The target was the pseudomurein-binding protein from Methanosphaera, or possibly one domain of it.

Target sequence: MKIKKRIKAKLTKNEYRSIVDKVIQYNQRHGKLPTYITFEDEKIYKNEYMEAIEYANKFILENGRNPEKVVIYEKKHNH

Starting nanobody, numbered sequentially along the chain: QVKLEESGGGLVQAGRSLRLSCAASEHIFSIYAMGWFRQAPGKERESVAVISFSGSSTSYADSVKGRFTISRDNAKKTLYLQMNSLKPEDTAVYYCAAVSPFSGTPVSWGQGTQVTVSS

A model of the two together, with the target as the first chain:
Amino acid sequence: MKIKKRIKAKLTKNEYRSIVDKVIQYNQRHGKLPTYITFEDEKIYKNEYMEAIEYANKFILENGRNPEKVVIYEKKHNH
Amino acid sequence: QVKLEESGGGLVQAGRSLRLSCAASEHIFSIYAMGWFRQAPGKERESVAVISFSGSSTSYADSVKGRFTISRDNAKKTLYLQMNSLKPEDTAVYYCAAVSPFSGTPVSWGQGTQVTVSS
């Protein structure tokens, strides 16, 4: 049986900041969220980075600080 | 930067309700956690309620739990605060704020809307 939740990337706080910056910049230029962004030759798709951003938002709400690490889980699309 | 504009404040009798709205800039609203903060005269600004960008997670100050409800409509890029059972101690200027998804602190504030609750 294949595992539905595979780790695509483990991000440090600074790496997560870089991903968020890319998403924000794309949104500012295009008026929409990117289908994917690239990180270390990986494509991080919208449903993947949105989940990571939600995790970090929840962490900040609960703890008053950024998480030290953010995990990107690989997700399947339309299966 | 996120541009934020609050509305809905006013003078209201204790026990009544008000609904605050905050219109946000269209291109950036959907990735920020959003919050309502308030400042009474002579006091520091305090967090009232915060909501994650998806709306799935919320946090409330103890003093407003059960009376206030934060919500957001990402399609309309609007943040709301439903304030029920208002008390004189809720009197303050209420501010809408965007919270950076990576700094964890407010990065943009509205101008504020006055809420005055009379007994």
């Amino acid at each position: 049986m294949k595992i539905k939740k595979r780790i695509k990337a483990k991000l440090t706080k600074n790496e997560y900041r870089s991903i968020v910056d890319k998403v924000i910049q794309y949104n500012q230029r295009h008026g929409k969220l990117p289908t994917y962004i690239t990180f270390e030759d990986e494509k991080i798709y919208k449903n993947e980075y949105m989940e990571a951003i939600e995790y970090a938002n929840k962490f900040i709400l609960e703890n008053g600080r950024n998480p030290e690490k953010v995990v990107i889980y690989e997700k399947k699309h339309n299966h | 930067q996120v541009k934020l504009e609050e509305s809905g404040g006013g003078l209201v009798q204790a026990g009544r309700s008000l609904r605050l709205s905050c219109a946000a800039s269209e291109h950036i609203f959907s990735i920020y956690a959003m919050g309502w903060f308030r400042q009474a005269p002579g006091k520091e600004r305090e967090s009232v309620a915060v909501i994650s960008f998806s709306g799935s997670s919320t946090s409330y100050a103890d003093s407003v739990k059960g009376r206030f409800t934060i919500s957001r409509d990402n399609a309309k890029k609007t943040l709301y605060l439903q304030m029920n059972s208002l008390k004189p101690e809720d009197t303050a200027v209420y501010y809408c704020a965007a919270v950076s998804p990576f700094s964890g602190t407010p990065v943009s504030w509205g101008q504020g809307t006055q809420v005055t609750v009379s007994s």

All structures and effects described here came from computational prediction, and none was confirmed by experiment.

## S54T and S103D

The nanobody's S54, in CDR2, hydrogen-bonded to target E54, while S103 in CDR3 grazed target N66. The modeled complex suggested that S54T with S103D left binding unchanged, so the starting design remained the baseline. T54 preserved the bond and added backbone bonding and packing, to no evident benefit. D103 stayed at the margin.

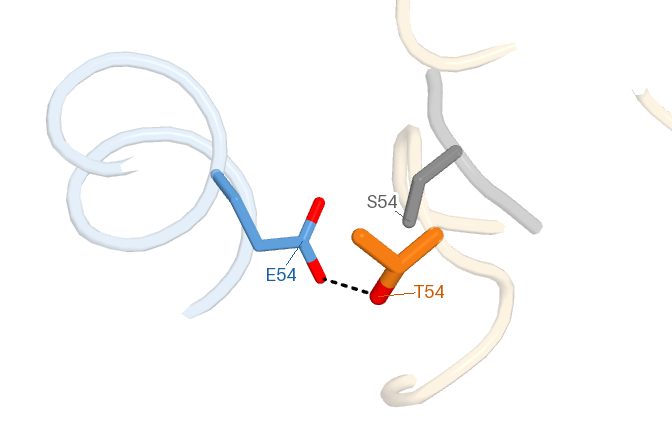
S54T beside target E54, with the old side chain in gray, the new one in orange and the target in blue. Dashes in these pictures mark polar contacts in a single prediction; the discussion ignores those that don't recur across predictions.

## S52D and P101Q

S52 in CDR2 also bonded to target E54. P101 in CDR3 lay against target V20 and made a backbone hydrogen bond to Y16. With S52D and P101Q applied, predicted binding was reduced, and both were dropped. The mutant could not be placed reliably. Aspartate may have repelled E54, although the glutamine could also have been responsible.

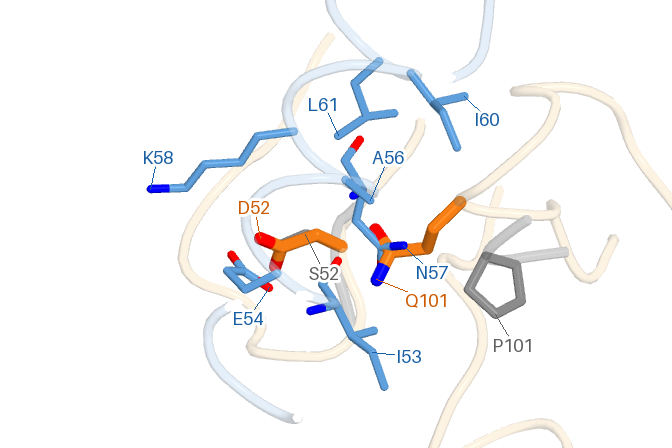
S52D and P101Q overlaid on the baseline pose, near target E54, N57 and I60.

## A33M

A33 in CDR1 scarcely reached target N57. With A33M in place, predicted binding rose sharply, and this mutant became the baseline. Methionine settled against target N57 and L61, its long, flexible, nonpolar side chain probably filling space that alanine had left empty. A backbone bond to N57 also passed from the nanobody's F53 to P101.

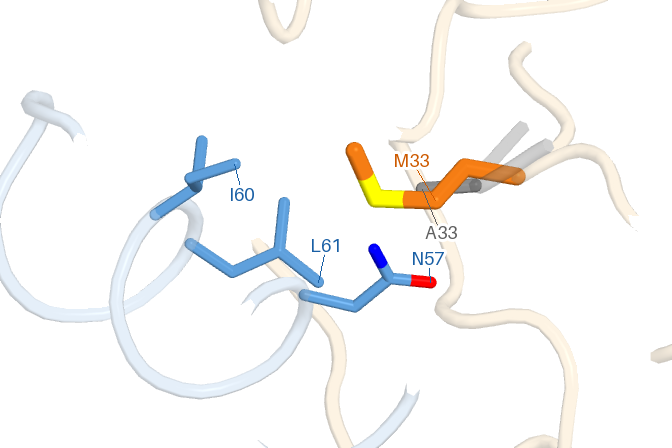
A33M with target N57, I60 and L61.

## Y32S, M33H and S56K

In CDR1, Y32 brushed target I24 and Q28, and M33 rested on N57 and L61; in CDR2, S56 bonded to target E54. In the Y32S, M33H and S56K mutant, computed recognition of the target was far poorer, and the baseline stood. No dependable pose emerged. Losing methionine's nonpolar packing was a plausible cause, though it was not tested separately here.

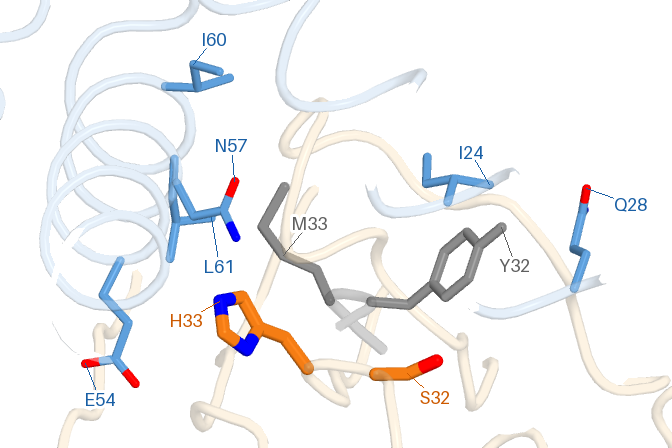
Y32S and M33H near target I24, Q28, N57 and L61.

## S103Y

The nanobody's S103 had no consistent partner in the baseline. The S103Y form was predicted to perform on a par with it and was not retained. Tyrosine only skimmed target R17, while P101 lost its backbone bond to target Y16. The larger ring apparently found little to hold in this context.

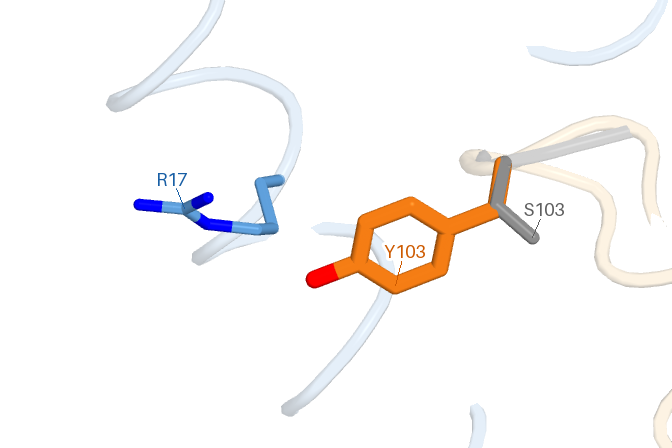
S103Y beside target R17.

## T58R

T58 in CDR2 made only glancing contact with target L61. The model suggested that T58R did not change binding, and threonine stayed. Arginine was equally peripheral and formed no salt bridge, which probably explained the indifference to its charge.

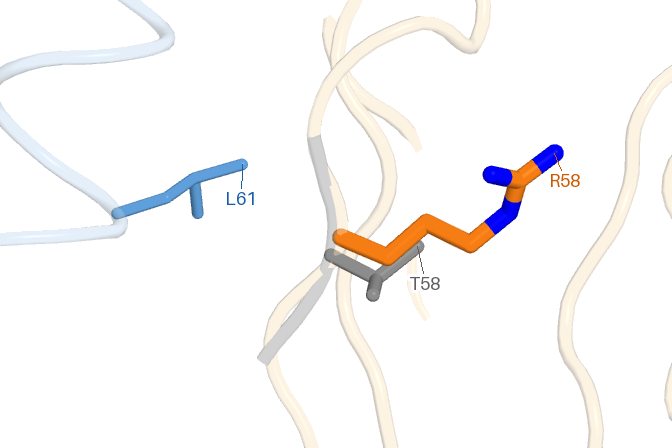
T58R beside target L61.

## S56Q

The nanobody's S56 was hydrogen-bonded to target E54. With S56Q applied, binding was presumably maintained, and the baseline was kept. Glutamine leaned against E54 without bonding to it, but the neighboring S57 took up a bond instead. The loop's serines seemed able to cover for one another.

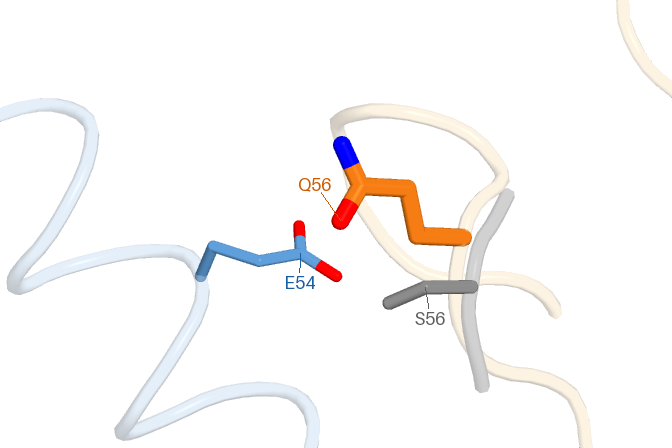
S56Q beside target E54.

## Y32H and S59T

Y32 in CDR1 lightly touched target I24 and Q28, as S59 in CDR2 did target L61. With Y32H and S59T in place, predicted binding stayed level, and neither was adopted. Histidine sat more firmly against I24, while threonine remained marginal. Closer contact with I24 was apparently not enough to matter.

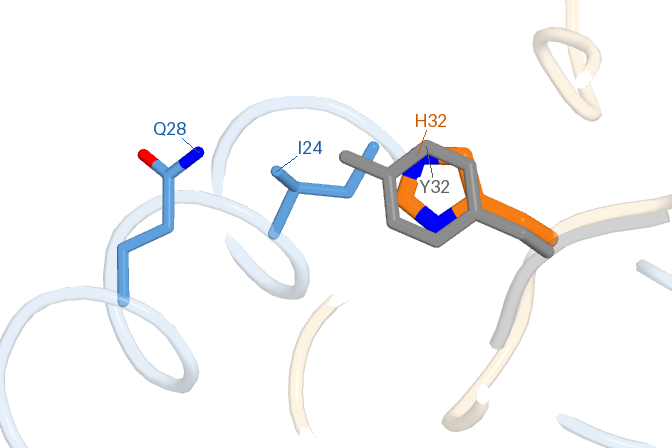
Y32H with target I24 and Q28.

## M33K and P101G

The nanobody's M33 lay against target N57 and L61. P101 contacted target I24 and bonded through its backbone to Y16 and N57. In the M33K and P101G mutant, modeled recognition was much poorer, and the pair was discarded. Its placement was uncertain. Lysine may have brought a charge into a largely nonpolar site, and glycine may have made CDR3 too flexible.

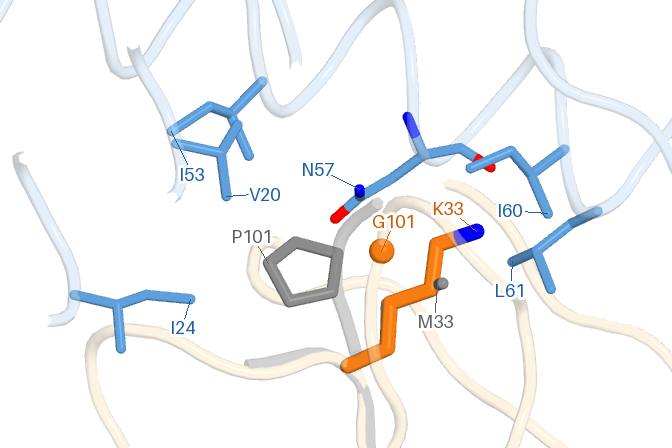
M33K and P101G overlaid on the baseline pose, near target I24, N57 and L61.

## S52K

S52 in CDR2 offered its hydroxyl to target E54. The S52K form was predicted to perform far worse than the baseline and was set aside. The nanobody took a different pose, in which lysine had no stable partner. Although its charge complemented glutamate, lysine was probably too long for the available space.

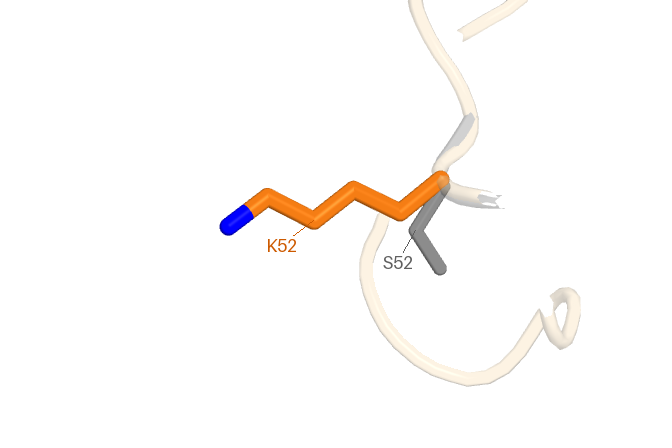
S52K, with the baseline nanobody overlaid on the mutant's pose and no target residue near enough to draw.

## S30Y and S54P

S30 in CDR1 rested against target L33, and S54 in CDR2 bonded to target E54. The modeled complex suggested that S30Y with S54P loosened binding, so neither was kept. Tyrosine only grazed target N27 and L33, and proline, lacking a donor, touched E54 without bonding. P101 also lost its backbone bonds to target Y16 and N57, suggesting a disturbance that spread to CDR3.

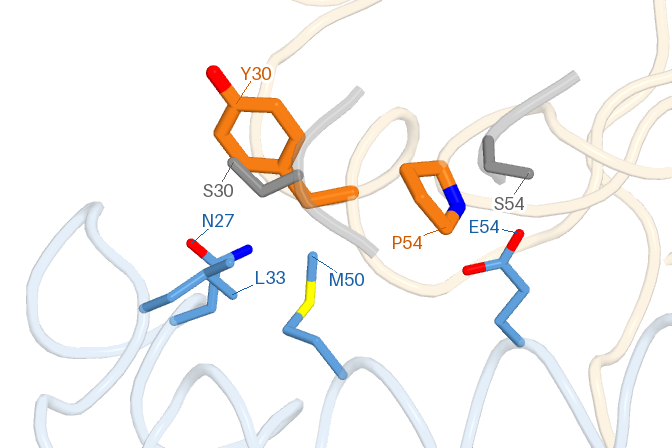
S30Y and S54P with target N27, L33, M50 and E54.

## S52R

The nanobody's S52 still held its bond to target E54. With S52R applied, predicted binding was greatly reduced, and serine stayed. No trustworthy pose was found. Together with the lysine and aspartate mutants, this suggested that the position needed a small, neutral residue.

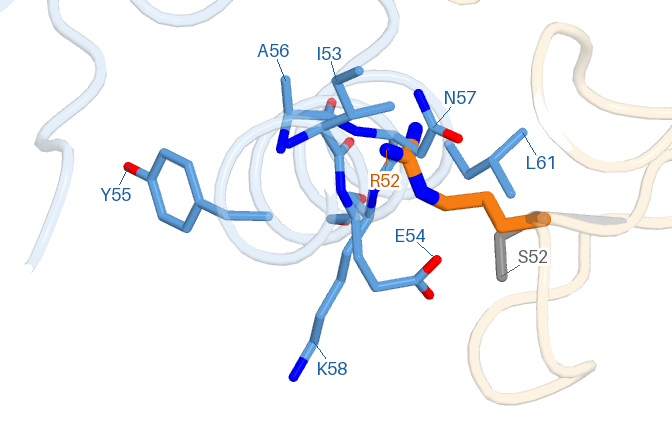
S52R overlaid on the baseline pose, near target E54, N57 and K58.

## I31V

I31 in CDR1 nestled among target V23, I24, L33, M50 and I53. With I31V in place, computed binding stayed level, and isoleucine was retained. The shorter valine kept close contact only with I24. New contacts elsewhere, including P101 against target V20, may have compensated.

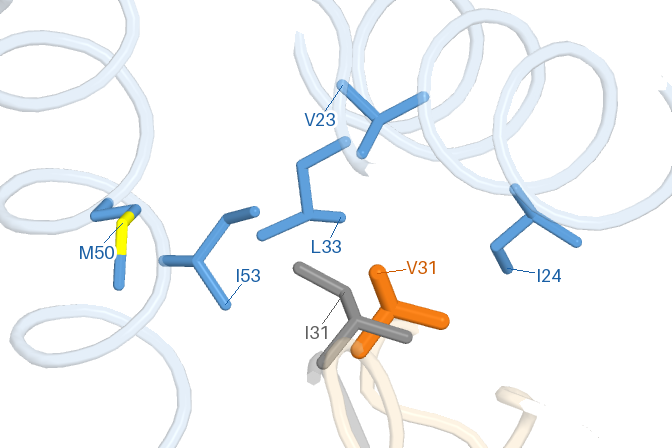
I31V with target V23, I24, L33, M50 and I53.

## Y32F and F102H

Y32 in CDR1 brushed target I24 and Q28. F102 in CDR3 lay against target K13, Y16, R17 and N66, with a backbone bond to N66. In the Y32F and F102H mutant, predicted recognition was better, making it the new baseline. F32 pressed against I24. H102 kept the backbone bond, lay along Y16, R17 and V20, and hydrogen-bonded to target D21. A ring that could both pack and donate a bond probably suited this mixed surface, but neither mutation was tested alone.

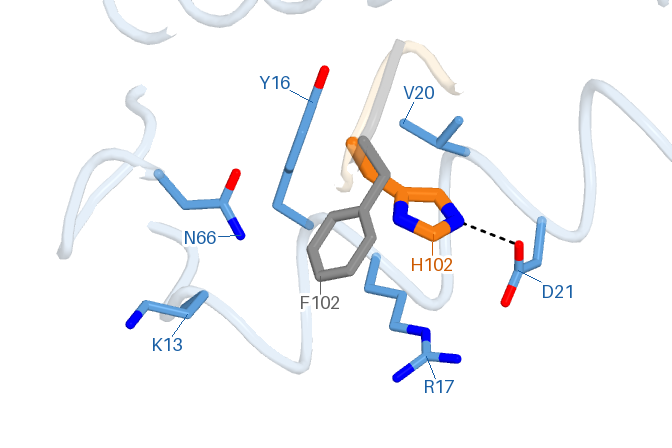
F102H with target Y16, R17, V20, D21 and N66.

## S57D, P101S and S103Y

S57 in CDR2 touched target K58. In CDR3, P101 contacted target V20 and I24 and bonded to Y16, while S103 grazed N66. The form carrying S57D, P101S and S103Y was predicted to outperform the baseline and replaced it.

S101 kept the backbone bond to Y16 and gained a hydrogen bond to target N57. Y103, previously of no benefit alone, now lay against target R17 and made a backbone bond to N66. D57 touched K58 but sat near the like charges of target E54 and E62, and the nanobody's S52 lost its bond to E54. The CDR3 gains may have outweighed these costs, though individual contributions were unresolved.

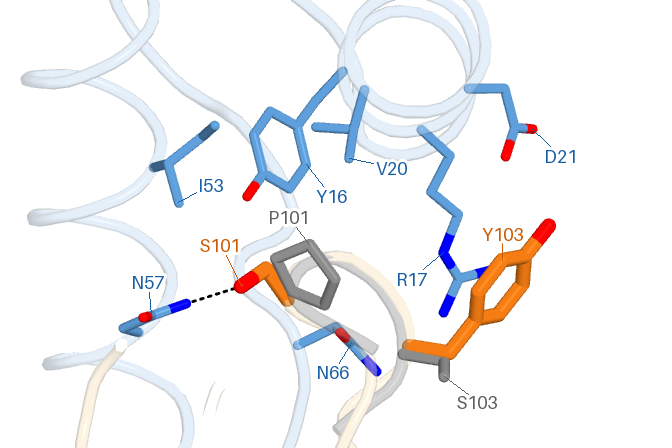
P101S and S103Y with target Y16, R17, N57 and N66.

## M33D, D57S and Y103R

The nanobody's M33 now contacted target N57, I60 and L61; D57 touched target K58, and Y103 engaged target R17 and N66. The model suggested that M33D, D57S and Y103R together greatly loosened binding, and all were dropped. The pose was unreliable. Placing a carboxylate against nonpolar residues was a likely cause, and arginine may also have repelled R17.

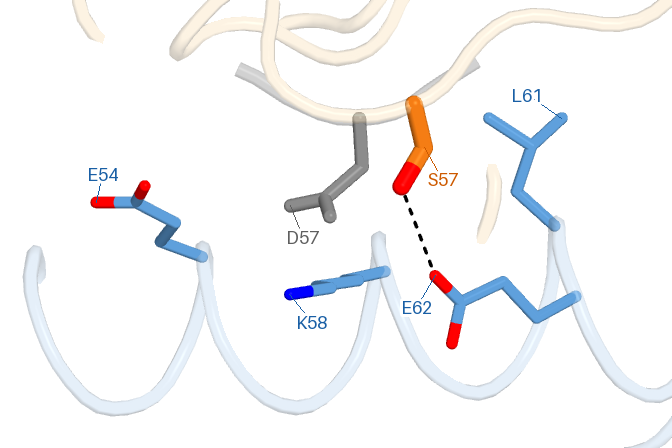
D57S with target E54, K58, L61 and E62.

## D57F and S101G

D57 in CDR2 lay by target K58, close to E54 and E62, while S101 in CDR3 bonded to target Y16 and N57. With D57F and S101G applied, predicted binding was severely reduced, and the baseline held. Phenylalanine rested against E54 and K58, but glycine made neither of serine's bonds. That loss, perhaps with added loop flexibility, may have outweighed any relief of charge repulsion.

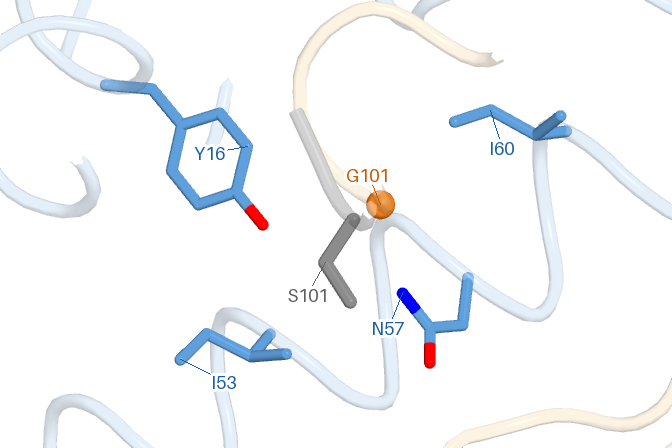
S101G with target Y16, I53, N57 and I60.

## M33A, H102F and Y103R

The nanobody's M33 covered target N57, I60 and L61, H102 bonded to target D21, and Y103 lay against target R17. With M33A, H102F and Y103R in place, computed binding fell steeply, and none was carried forward. The pose shifted. A33 still contacted N57, F102 spread toward target I53 and I60 without bonding to D21, and R103 formed a salt bridge with D21 while approaching the like-charged R17. These contacts probably could not replace methionine's packing, whose value A33M had shown alone.

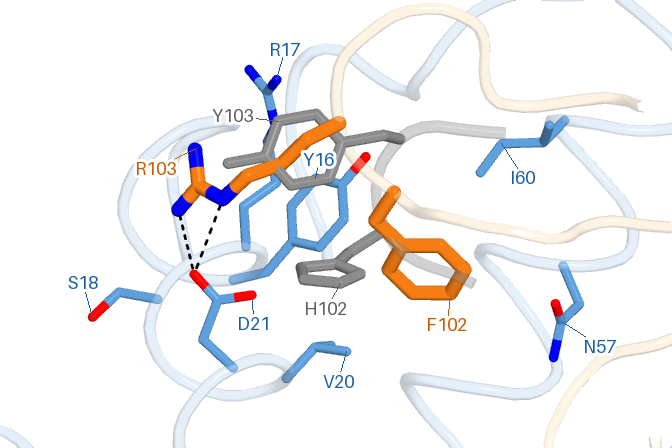
H102F and Y103R with target Y16, R17, V20, D21 and I60.

## S101A

S101 in CDR3 bonded to target N57 and, through its backbone, to Y16. In the S101A mutant, predicted recognition was poorer, so serine was kept. Alanine lost both bonds and only skimmed the surface. Since only the hydroxyl had been removed, that group probably both engaged N57 and positioned the backbone.

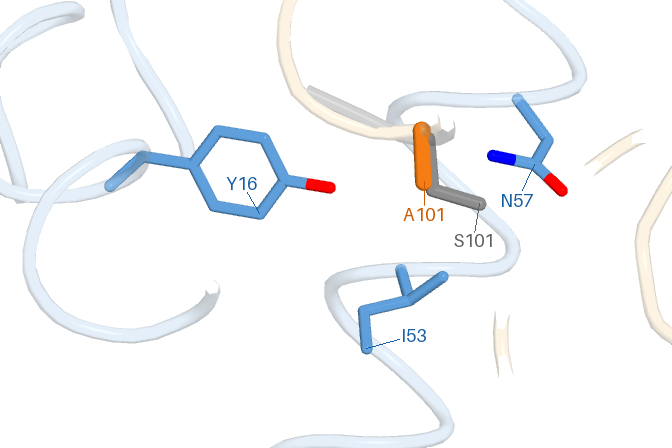
S101A with target Y16, I53 and N57.

## The resulting design

The best design carried Y32F, A33M, S57D, P101S, F102H and S103Y. It was predicted to bind far better than the starting nanobody, with a confidently modeled interface.

Final sequence: QVKLEESGGGLVQAGRSLRLSCAASEHIFSIFMMGWFRQAPGKERESVAVISFSGSDTSYADSVKGRFTISRDNAKKTLYLQMNSLKPEDTAVYYCAAVSSHYGTPVSWGQGTQVTVSS

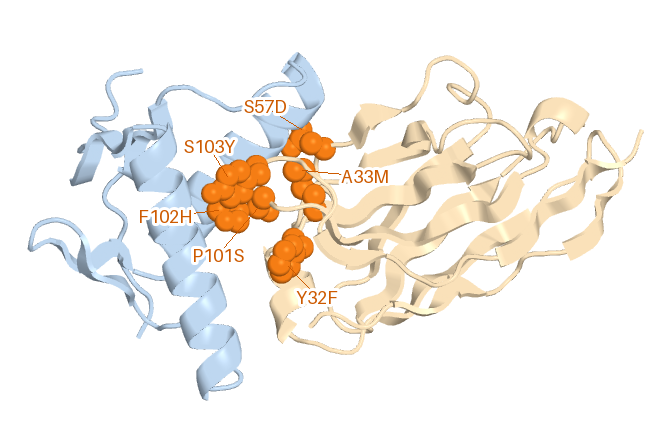
The final complex, with the target in pale blue, the nanobody in pale orange and the mutated side chains as orange spheres.

Against this largely helical surface, the predictions favored nonpolar packing from CDR1. The clearest preference was for methionine at nanobody position 33, against target N57, I60 and L61. Isoleucine or valine at 31 and a ring at 32 met target I24. In CDR2, F53 covered target M50, I53 and E54, while small hydroxyl residues at 54 and 56 bonded to E54. In CDR3, the favored combination was serine at 101 for target Y16 and N57, histidine at 102 for D21, and tyrosine at 103 for R17 and N66.

The predictions disfavored long, charged side chains at nanobody position 52 and removal of the hydroxyl at 101. Charged or polar residues at 33, glycine at 101 and arginine at 103 also accompanied large losses, though always alongside other mutations. The substitutions tried at peripheral positions 58 and 59 made little predicted difference.